Interviewer: The target is a bacterial Cupin 2 conserved barrel domain-containing protein: MAKIGKAAAAQHEEAPGFEGHYGEAGGYTIGFESYSEDQDPAPLFKGLPNDRCQCPHWGVVLKGRLIYRYGDGSQDVIEAGEAYYAPPDHTPVFTAGTEVVEFSPSADLATTMQVVMENLEAMGTSM

The starting nanobody, numbered sequentially like the target, is: EVQLLESGGGEVQPGGSLRLSCAASGFTFSSSLMSWYRQAPGKQREWVSVIFTLDFTAYAESVKGRFTISRDNAKNTLYLQMSSLRAEDTAVYYCVRRRVSPRGATVDDTRYWGQGTLVTVKP

Predicted starting complex, target first:
């Protein structure tokens, strides 16, 4: 049996308002993410089917709250201490003070992340 | 202060290969989103490739399948392995650090550019 804690995670990402620690096990990416500012990633999903993330996620909110909005207009608000499943076709909303651990199939996540990274580069590029 | 020093450019025949390196200092390299850009003579700078944690990578369509971005966090070095080079790949290549999160953090999108290294693919 493998375990991954925040301190032992192989990868670390920092940006203003965000800190993430990531590891992989069993074909899943495991992310420990902390948000100190509100984040709205919806613009970064443009180009994915329905302009929403198609990667399913499983996780637990450790602090704060996490919102997942779905294609049918419904949403889940997940409070600290709650486990969740976010099916395909969703957009997350992150609020300041939120900490989560989230599990994603690595191949599906990579597809979403490719589009997100392309959009990040396009948004900040001035040629 | 952030420093990015590219190397490995040079002249190469069509179909050839080169490996570019970018030595980084003045910031936490292992947790930074790193990119390659290029500027051909008379053209605007264009994005080539980006790497983020856990081998998440993306490539401009014009280089997919031919270029590979990678990093060595122990050496604070970013790489671009270029193969099957074509005349249109002739450009100055720049190493770029971005201060953004792939989760959409947009508070500070400051870019730090290296001085560039010239790649010339001979006709």

Designer: All the structures and binding changes here are computed predictions, not observations.

Interviewer: Which binds more strongly, the starting design or a variant with Arg99 to Asp in CDR3?

Designer: The starting design, by a wide predicted margin, so it remains our template, the best design so far. Arg99 only grazes target Pro16, which hardly explains why the variant has no reliable pose.

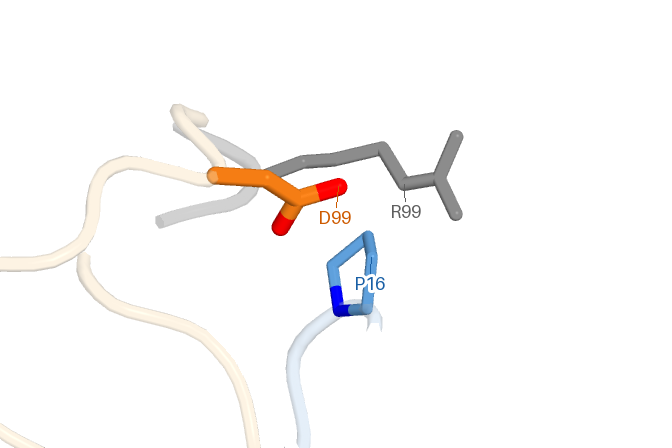
Arg99 to Asp near target Pro16, overlaid on the template's pose, with the old side chain gray, the new one orange and target residues blue. Only one of the repeated predictions is pictured each time, with dashes for its possible hydrogen bonds; some don't hold up in repeat predictions, and the text doesn't count them.

Interviewer: True or false: Asp108 to Ser, also in CDR3, changes binding very little.

Designer: False; predicted binding deteriorates sharply. Asp108 also just brushes target Pro16, and the variant cannot be placed confidently, so the cause is unclear.

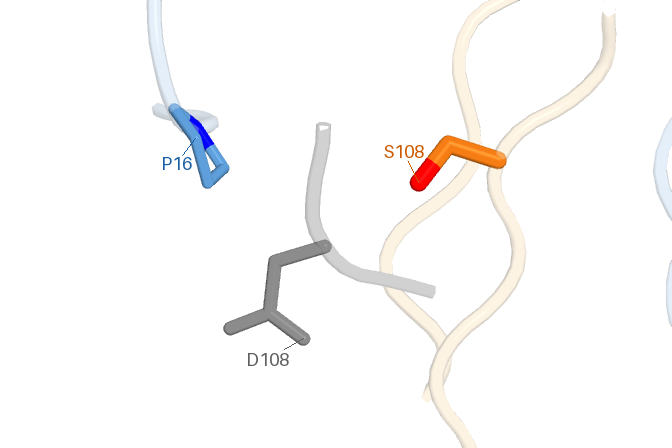
Asp108 to Ser near target Pro16, overlaid on the template's pose.

Interviewer: Does Arg98 to Lys in CDR3 tighten binding?

Designer: No, it is modelled as far weaker, with no dependable pose. Arg98 forms a salt bridge with target Glu121 and a hydrogen bond to the backbone of target Leu120. Lysine keeps the charge, but may lack the reach and branched head to do both jobs.

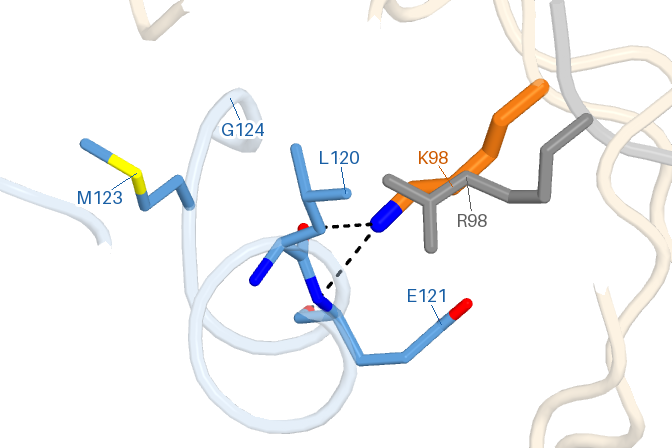
Arg98 to Lys with target Leu120, Glu121, Met123 and Gly124.

Interviewer: Is Ala58 to His in CDR2 an upgrade?

Designer: No, a large predicted downgrade. Ala58 lightly touches Gln114, Met117 and Glu118 on a target helix. The variant's placement is uncertain, perhaps because a ring needs more room than a methyl group.

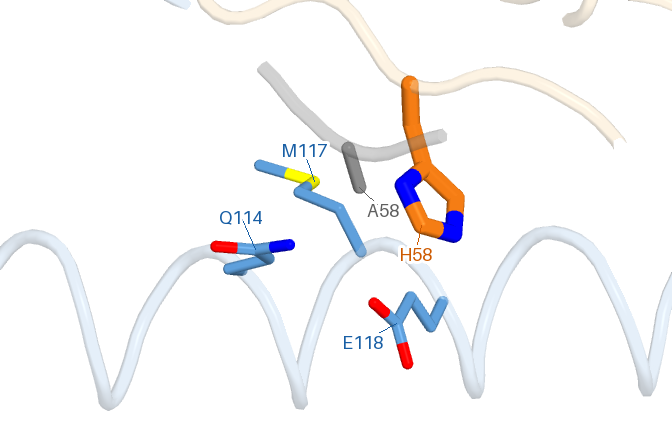
Ala58 to His with target Gln114, Met117 and Glu118.

Interviewer: Combine Val50 to His and Leu54 to Phe in CDR2 with Arg103 to His and Ala105 to Ser in CDR3. How does that rank?

Designer: The template is predicted to bind far more strongly. Its Val50 rests on target Met117, Leu54 meets target Gln11 and Tyr22, and Ala105 skims target Gln39. Its Arg103 forms salt bridges with target Glu33 and Glu102, which a mostly neutral histidine would probably lose. But the variant has no trustworthy pose, and no single mutation can be blamed.

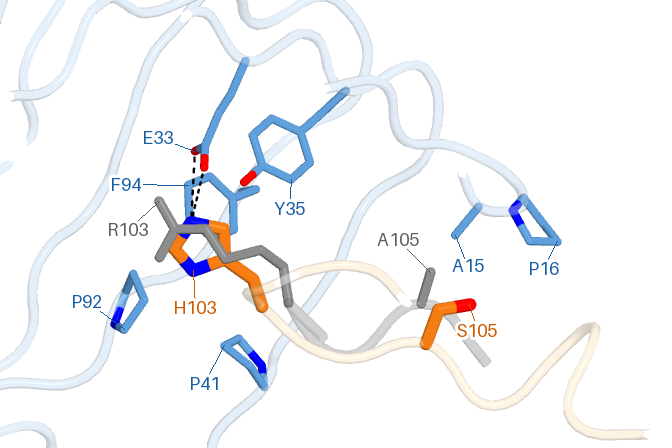
Arg103 to His and Ala105 to Ser with target residues including Glu33, Tyr35 and Phe94.

Interviewer: True or false: little changes with Phe52 to Asn and Thr53 to Val in CDR2, plus Thr106 to Ser and Asp108 to Arg in CDR3.

Designer: False; predicted binding improves, and this becomes the template. Asn52 keeps target Met117 but gives up target Glu13, which Val53 now contacts instead of target Gln11. Ser106 loses a faint touch on target Gln39. Arg108 lies against target Pro16 and forms a salt bridge with target Glu37.

Elsewhere, binder Ser101 gains a hydrogen bond to target Gln39, while binder Pro102 leaves target Met113. A positive charge plausibly suits this acidic patch, but the mutations share the credit.

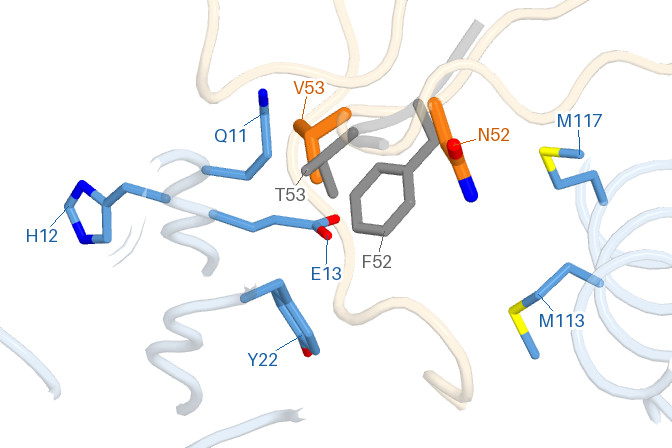
Phe52 to Asn and Thr53 to Val with target residues including Gln11, Glu13 and Met117.

Interviewer: Does the Ser35 to Arg variant, in CDR1, bind more tightly than this template?

Designer: No, much less tightly in the prediction, and without a settled pose. Ser35 hydrogen-bonds to target Glu121. Arginine offers a complementary charge, but is probably too long for the space.

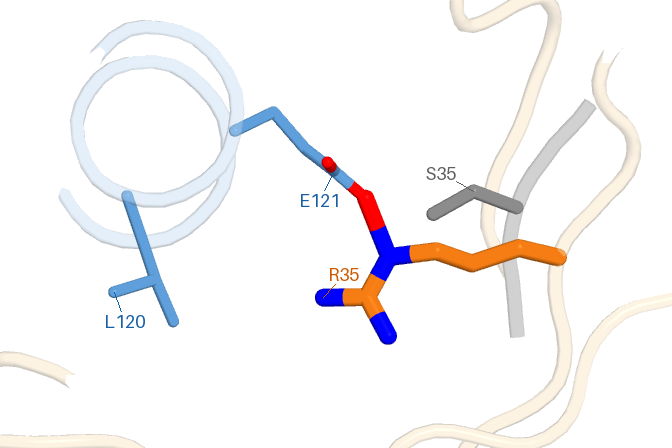
Ser35 to Arg with target Leu120 and Glu121.

Interviewer: Is Arg99 to Leu an upgrade?

Designer: No, it is computed to be a steep downgrade. Arg99 now rests against target Ala15 and Pro16, whereas leucine only brushes them. Binder Ser31 also loses its hydrogen bond to the backbone of target His12, suggesting that this stretch of the interface loosens.

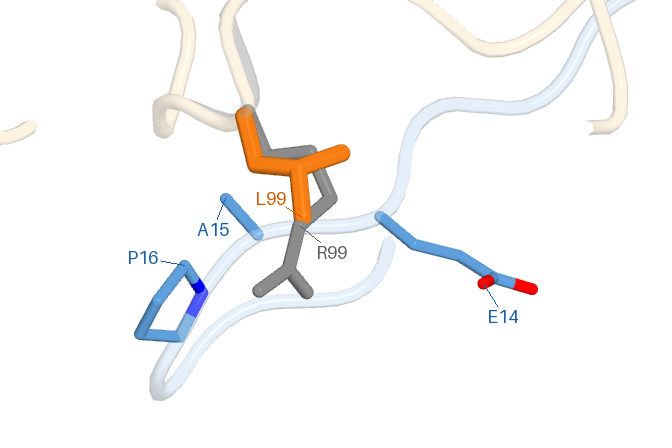
Arg99 to Leu with target Glu14, Ala15 and Pro16.

Interviewer: Take Ser31 to Thr in CDR1 with Val100 to Phe, Gly104 to Ala and Arg108 to Gly in CDR3. Which is stronger, variant or template?

Designer: The template, by far, in the prediction. Phe100 spreads from target Leu120 onto Met113, Val116 and Met117 of the same helix, and Ala104 meets target Gln39. But Thr31 touches target His12 without the hydrogen bond, Gly108 loses target Pro16 and Glu37, and binder Ser101 loses its bond to target Gln39. The added packing apparently cannot repay those losses, though no mutation is isolated.

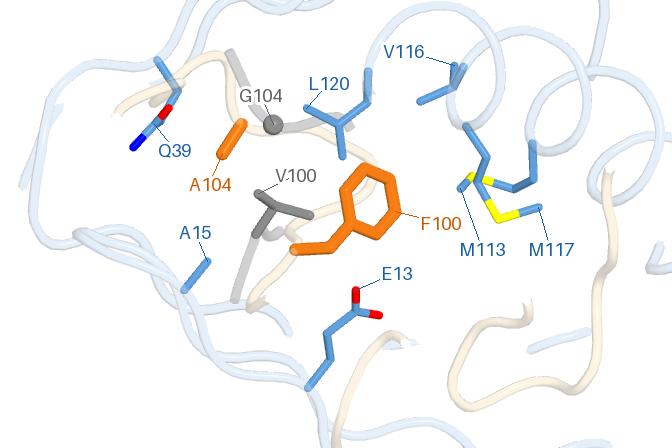
Val100 to Phe and Gly104 to Ala with target residues including Gln39, Met113, Val116, Met117 and Leu120.

Interviewer: True or false: Ala58 to Asn makes little difference.

Designer: False; modelled binding falls steeply, and the pose is uncertain. Ala58 now sits snugly against target Gln114, Met117 and Glu118. As with histidine, size is a likely problem.

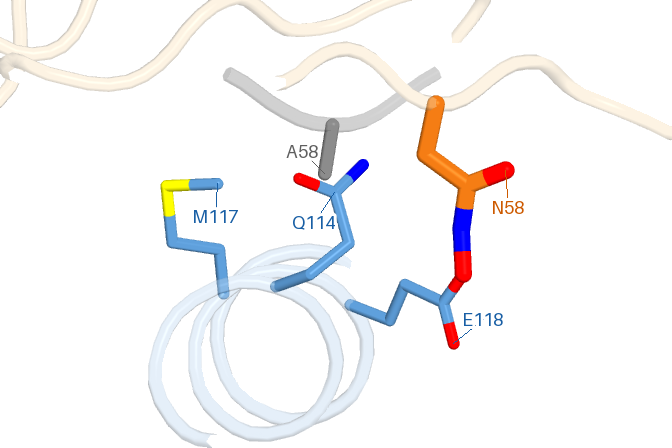
Ala58 to Asn with target Gln114, Met117 and Glu118.

Interviewer: Does binding tighten with Ser31 to Phe, Thr57 to His, Ser101 to Asn and Arg103 to Tyr, spanning all three CDRs?

Designer: No, it is expected to weaken greatly. In the template, Ser31 and Ser101 hydrogen-bond to target His12 and Gln39 respectively, and Thr57 grazes the target helix. Arg103 pairs with target Glu33 and Glu102 and hydrogen-bonds to target Tyr68. Disrupting these polar contacts could be costly, but without a credible pose the cause stays open.

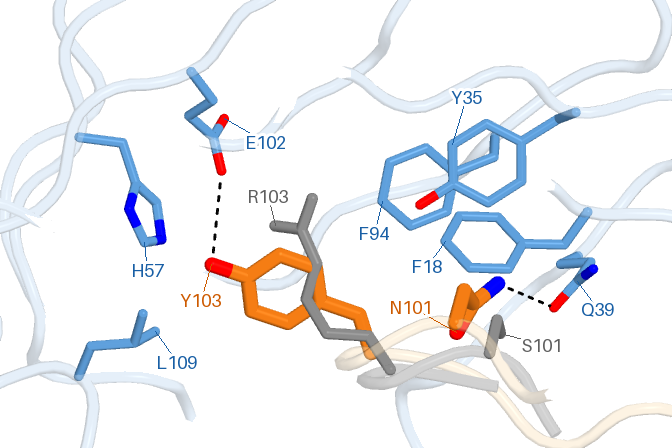
Arg103 to Tyr and Ser101 to Asn with target residues including Phe18, Gln39, Phe94 and Glu102.

Interviewer: Is Arg99 to Asp an upgrade on the current template?

Designer: Yes, a predicted upgrade, and it is carried forward. Asp99 keeps target Pro16 and releases target Ala15. Binder Ser31 gains a backbone-to-backbone hydrogen bond with target Glu14, and binder Arg103 trades its bond to target Tyr68 for packing against target Tyr35.

The same mutation fares badly in the starting design, so context matters. Perhaps aspartate is welcome once binder position 108 is positive instead of negative. Leucine's result suggests that merely removing Arg99 is not enough.

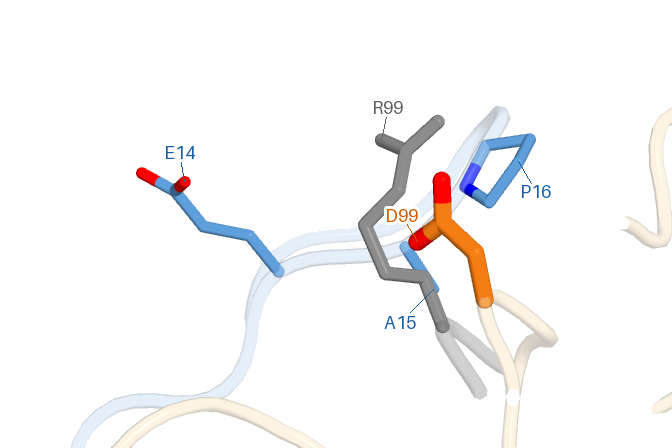
Arg99 to Asp with target Glu14, Ala15 and Pro16.

Interviewer: How does Ala105 to Pro in CDR3 rank against that template?

Designer: The variant is predicted to bind more strongly and becomes the template. Ala105 scarcely reaches target Met123, while proline nestles against it and target Leu44. Binder Arg103 also gains a hydrogen bond to target Tyr22. The ring adds nonpolar surface and may steady the loop.

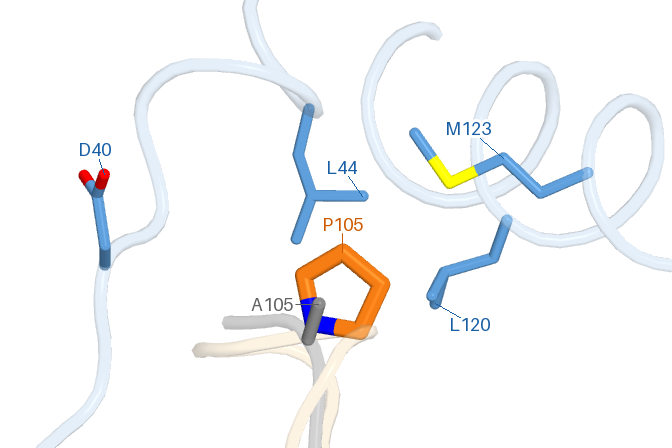
Ala105 to Pro with target Asp40, Leu44, Leu120 and Met123.

Interviewer: True or false: Phe56 to Val in CDR2 leaves binding much the same.

Designer: False; computed binding improves, and valine joins the template. It gives up target Leu109, keeps target Ala110 and Met113, and adds target Gln114 and Met117. Binder Leu33 now reaches target Met117, binder Leu54 reaches target Met113, and binder Thr57 makes a backbone hydrogen bond to target Gln114. The smaller side chain may let the loop settle closer to the helix.

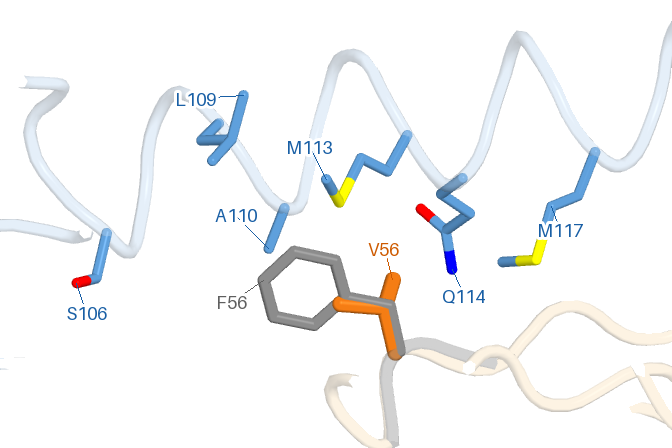
Phe56 to Val with target residues including Leu109, Ala110, Met113, Gln114 and Met117.

Interviewer: Does Pro102 to Asp in CDR3 give tighter binding?

Designer: No, predicted binding is far weaker, with no convincing pose. Pro102 lies against target Glu13 and Phe18. Aspartate may repel the glutamate, suit the aromatic ring poorly and make the loop more flexible.

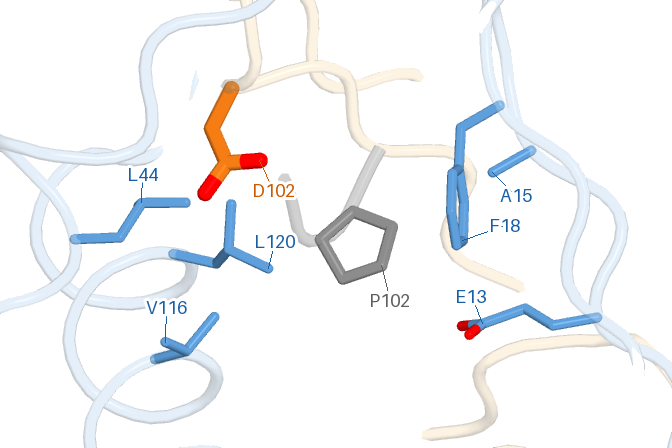
Pro102 to Asp, overlaid on the template's pose, with target residues including Glu13 and Phe18.

Interviewer: Is Ala58 to Leu an upgrade?

Designer: No, a severe predicted downgrade. Ala58 contacts target Glu118, and the variant cannot be placed reliably. Histidine, asparagine and leucine differ in chemistry but are all larger than alanine, which points to limited room.

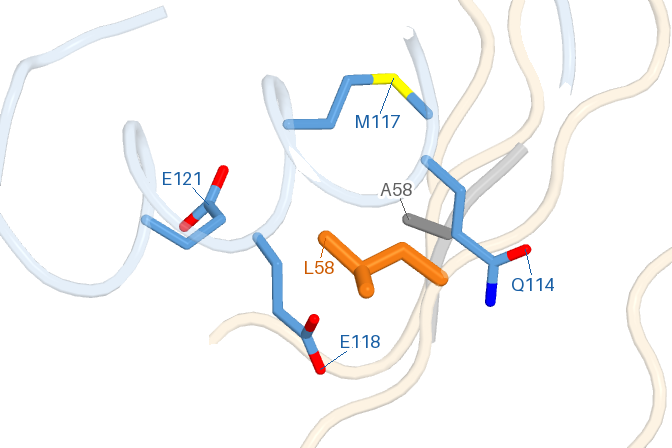
Ala58 to Leu with target Gln114, Met117, Glu118 and Glu121.

Interviewer: Which binds more strongly, the template or Asn52 to Phe?

Designer: The template is modelled as much stronger. Asn52 rests on target Met117, and the variant has no clear pose. Phenylalanine fits here in the starting design, so the intervening mutations may have left too little space for it.

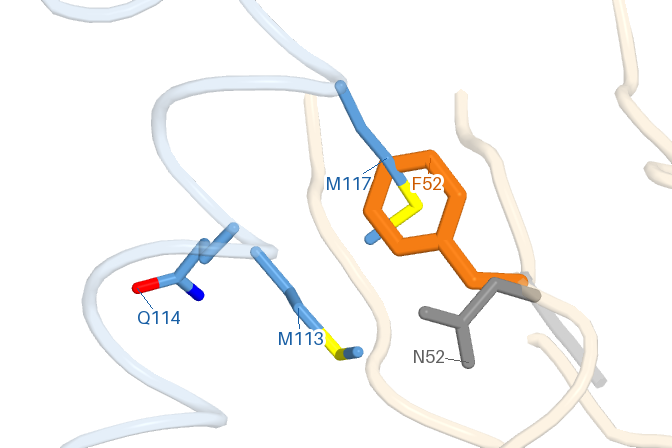
Asn52 to Phe, overlaid on the template's pose, with target Met113, Gln114 and Met117.

Interviewer: Which design is best overall?

Designer: The one carrying Phe52 to Asn, Thr53 to Val, Phe56 to Val, Arg99 to Asp, Ala105 to Pro, Thr106 to Ser and Asp108 to Arg. It is predicted to bind far better than the start, with a confidently modelled interface.

Its sequence is: EVQLLESGGGEVQPGGSLRLSCAASGFTFSSSLMSWYRQAPGKQREWVSVINVLDVTAYAESVKGRFTISRDNAKNTLYLQMSSLRAEDTAVYYCVRRDVSPRGPSVRDTRYWGQGTLVTVKP

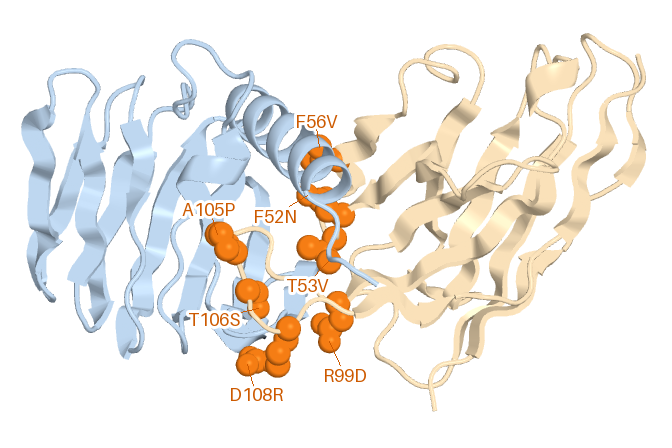
The final complex, with the target pale blue, the binder pale orange and side chains that differ from the start as orange spheres.

Interviewer: What does this target want from a binder?

Designer: The predictions favor arginines that reach its glutamates: binder Arg98 and Arg111 at target Glu121, Arg103 at target Glu33, and Arg108 at target Glu37. Along the target helix around Met117, they favor compact binder residues, namely Asn52, Val56 and Ala58. In CDR3 they favor prolines at 102 and 105, and Asp99 in the later background. The best design also keeps small hydrogen-bonding serines at 31 and 101, though these and Arg103 are only ever mutated alongside other positions.

The predictions disfavor added bulk at binder positions 35 and 58, lysine at 98, leucine at 99, aspartate at 102, and restoring phenylalanine at 52. They also warn that a mutation's value can reverse when the template changes.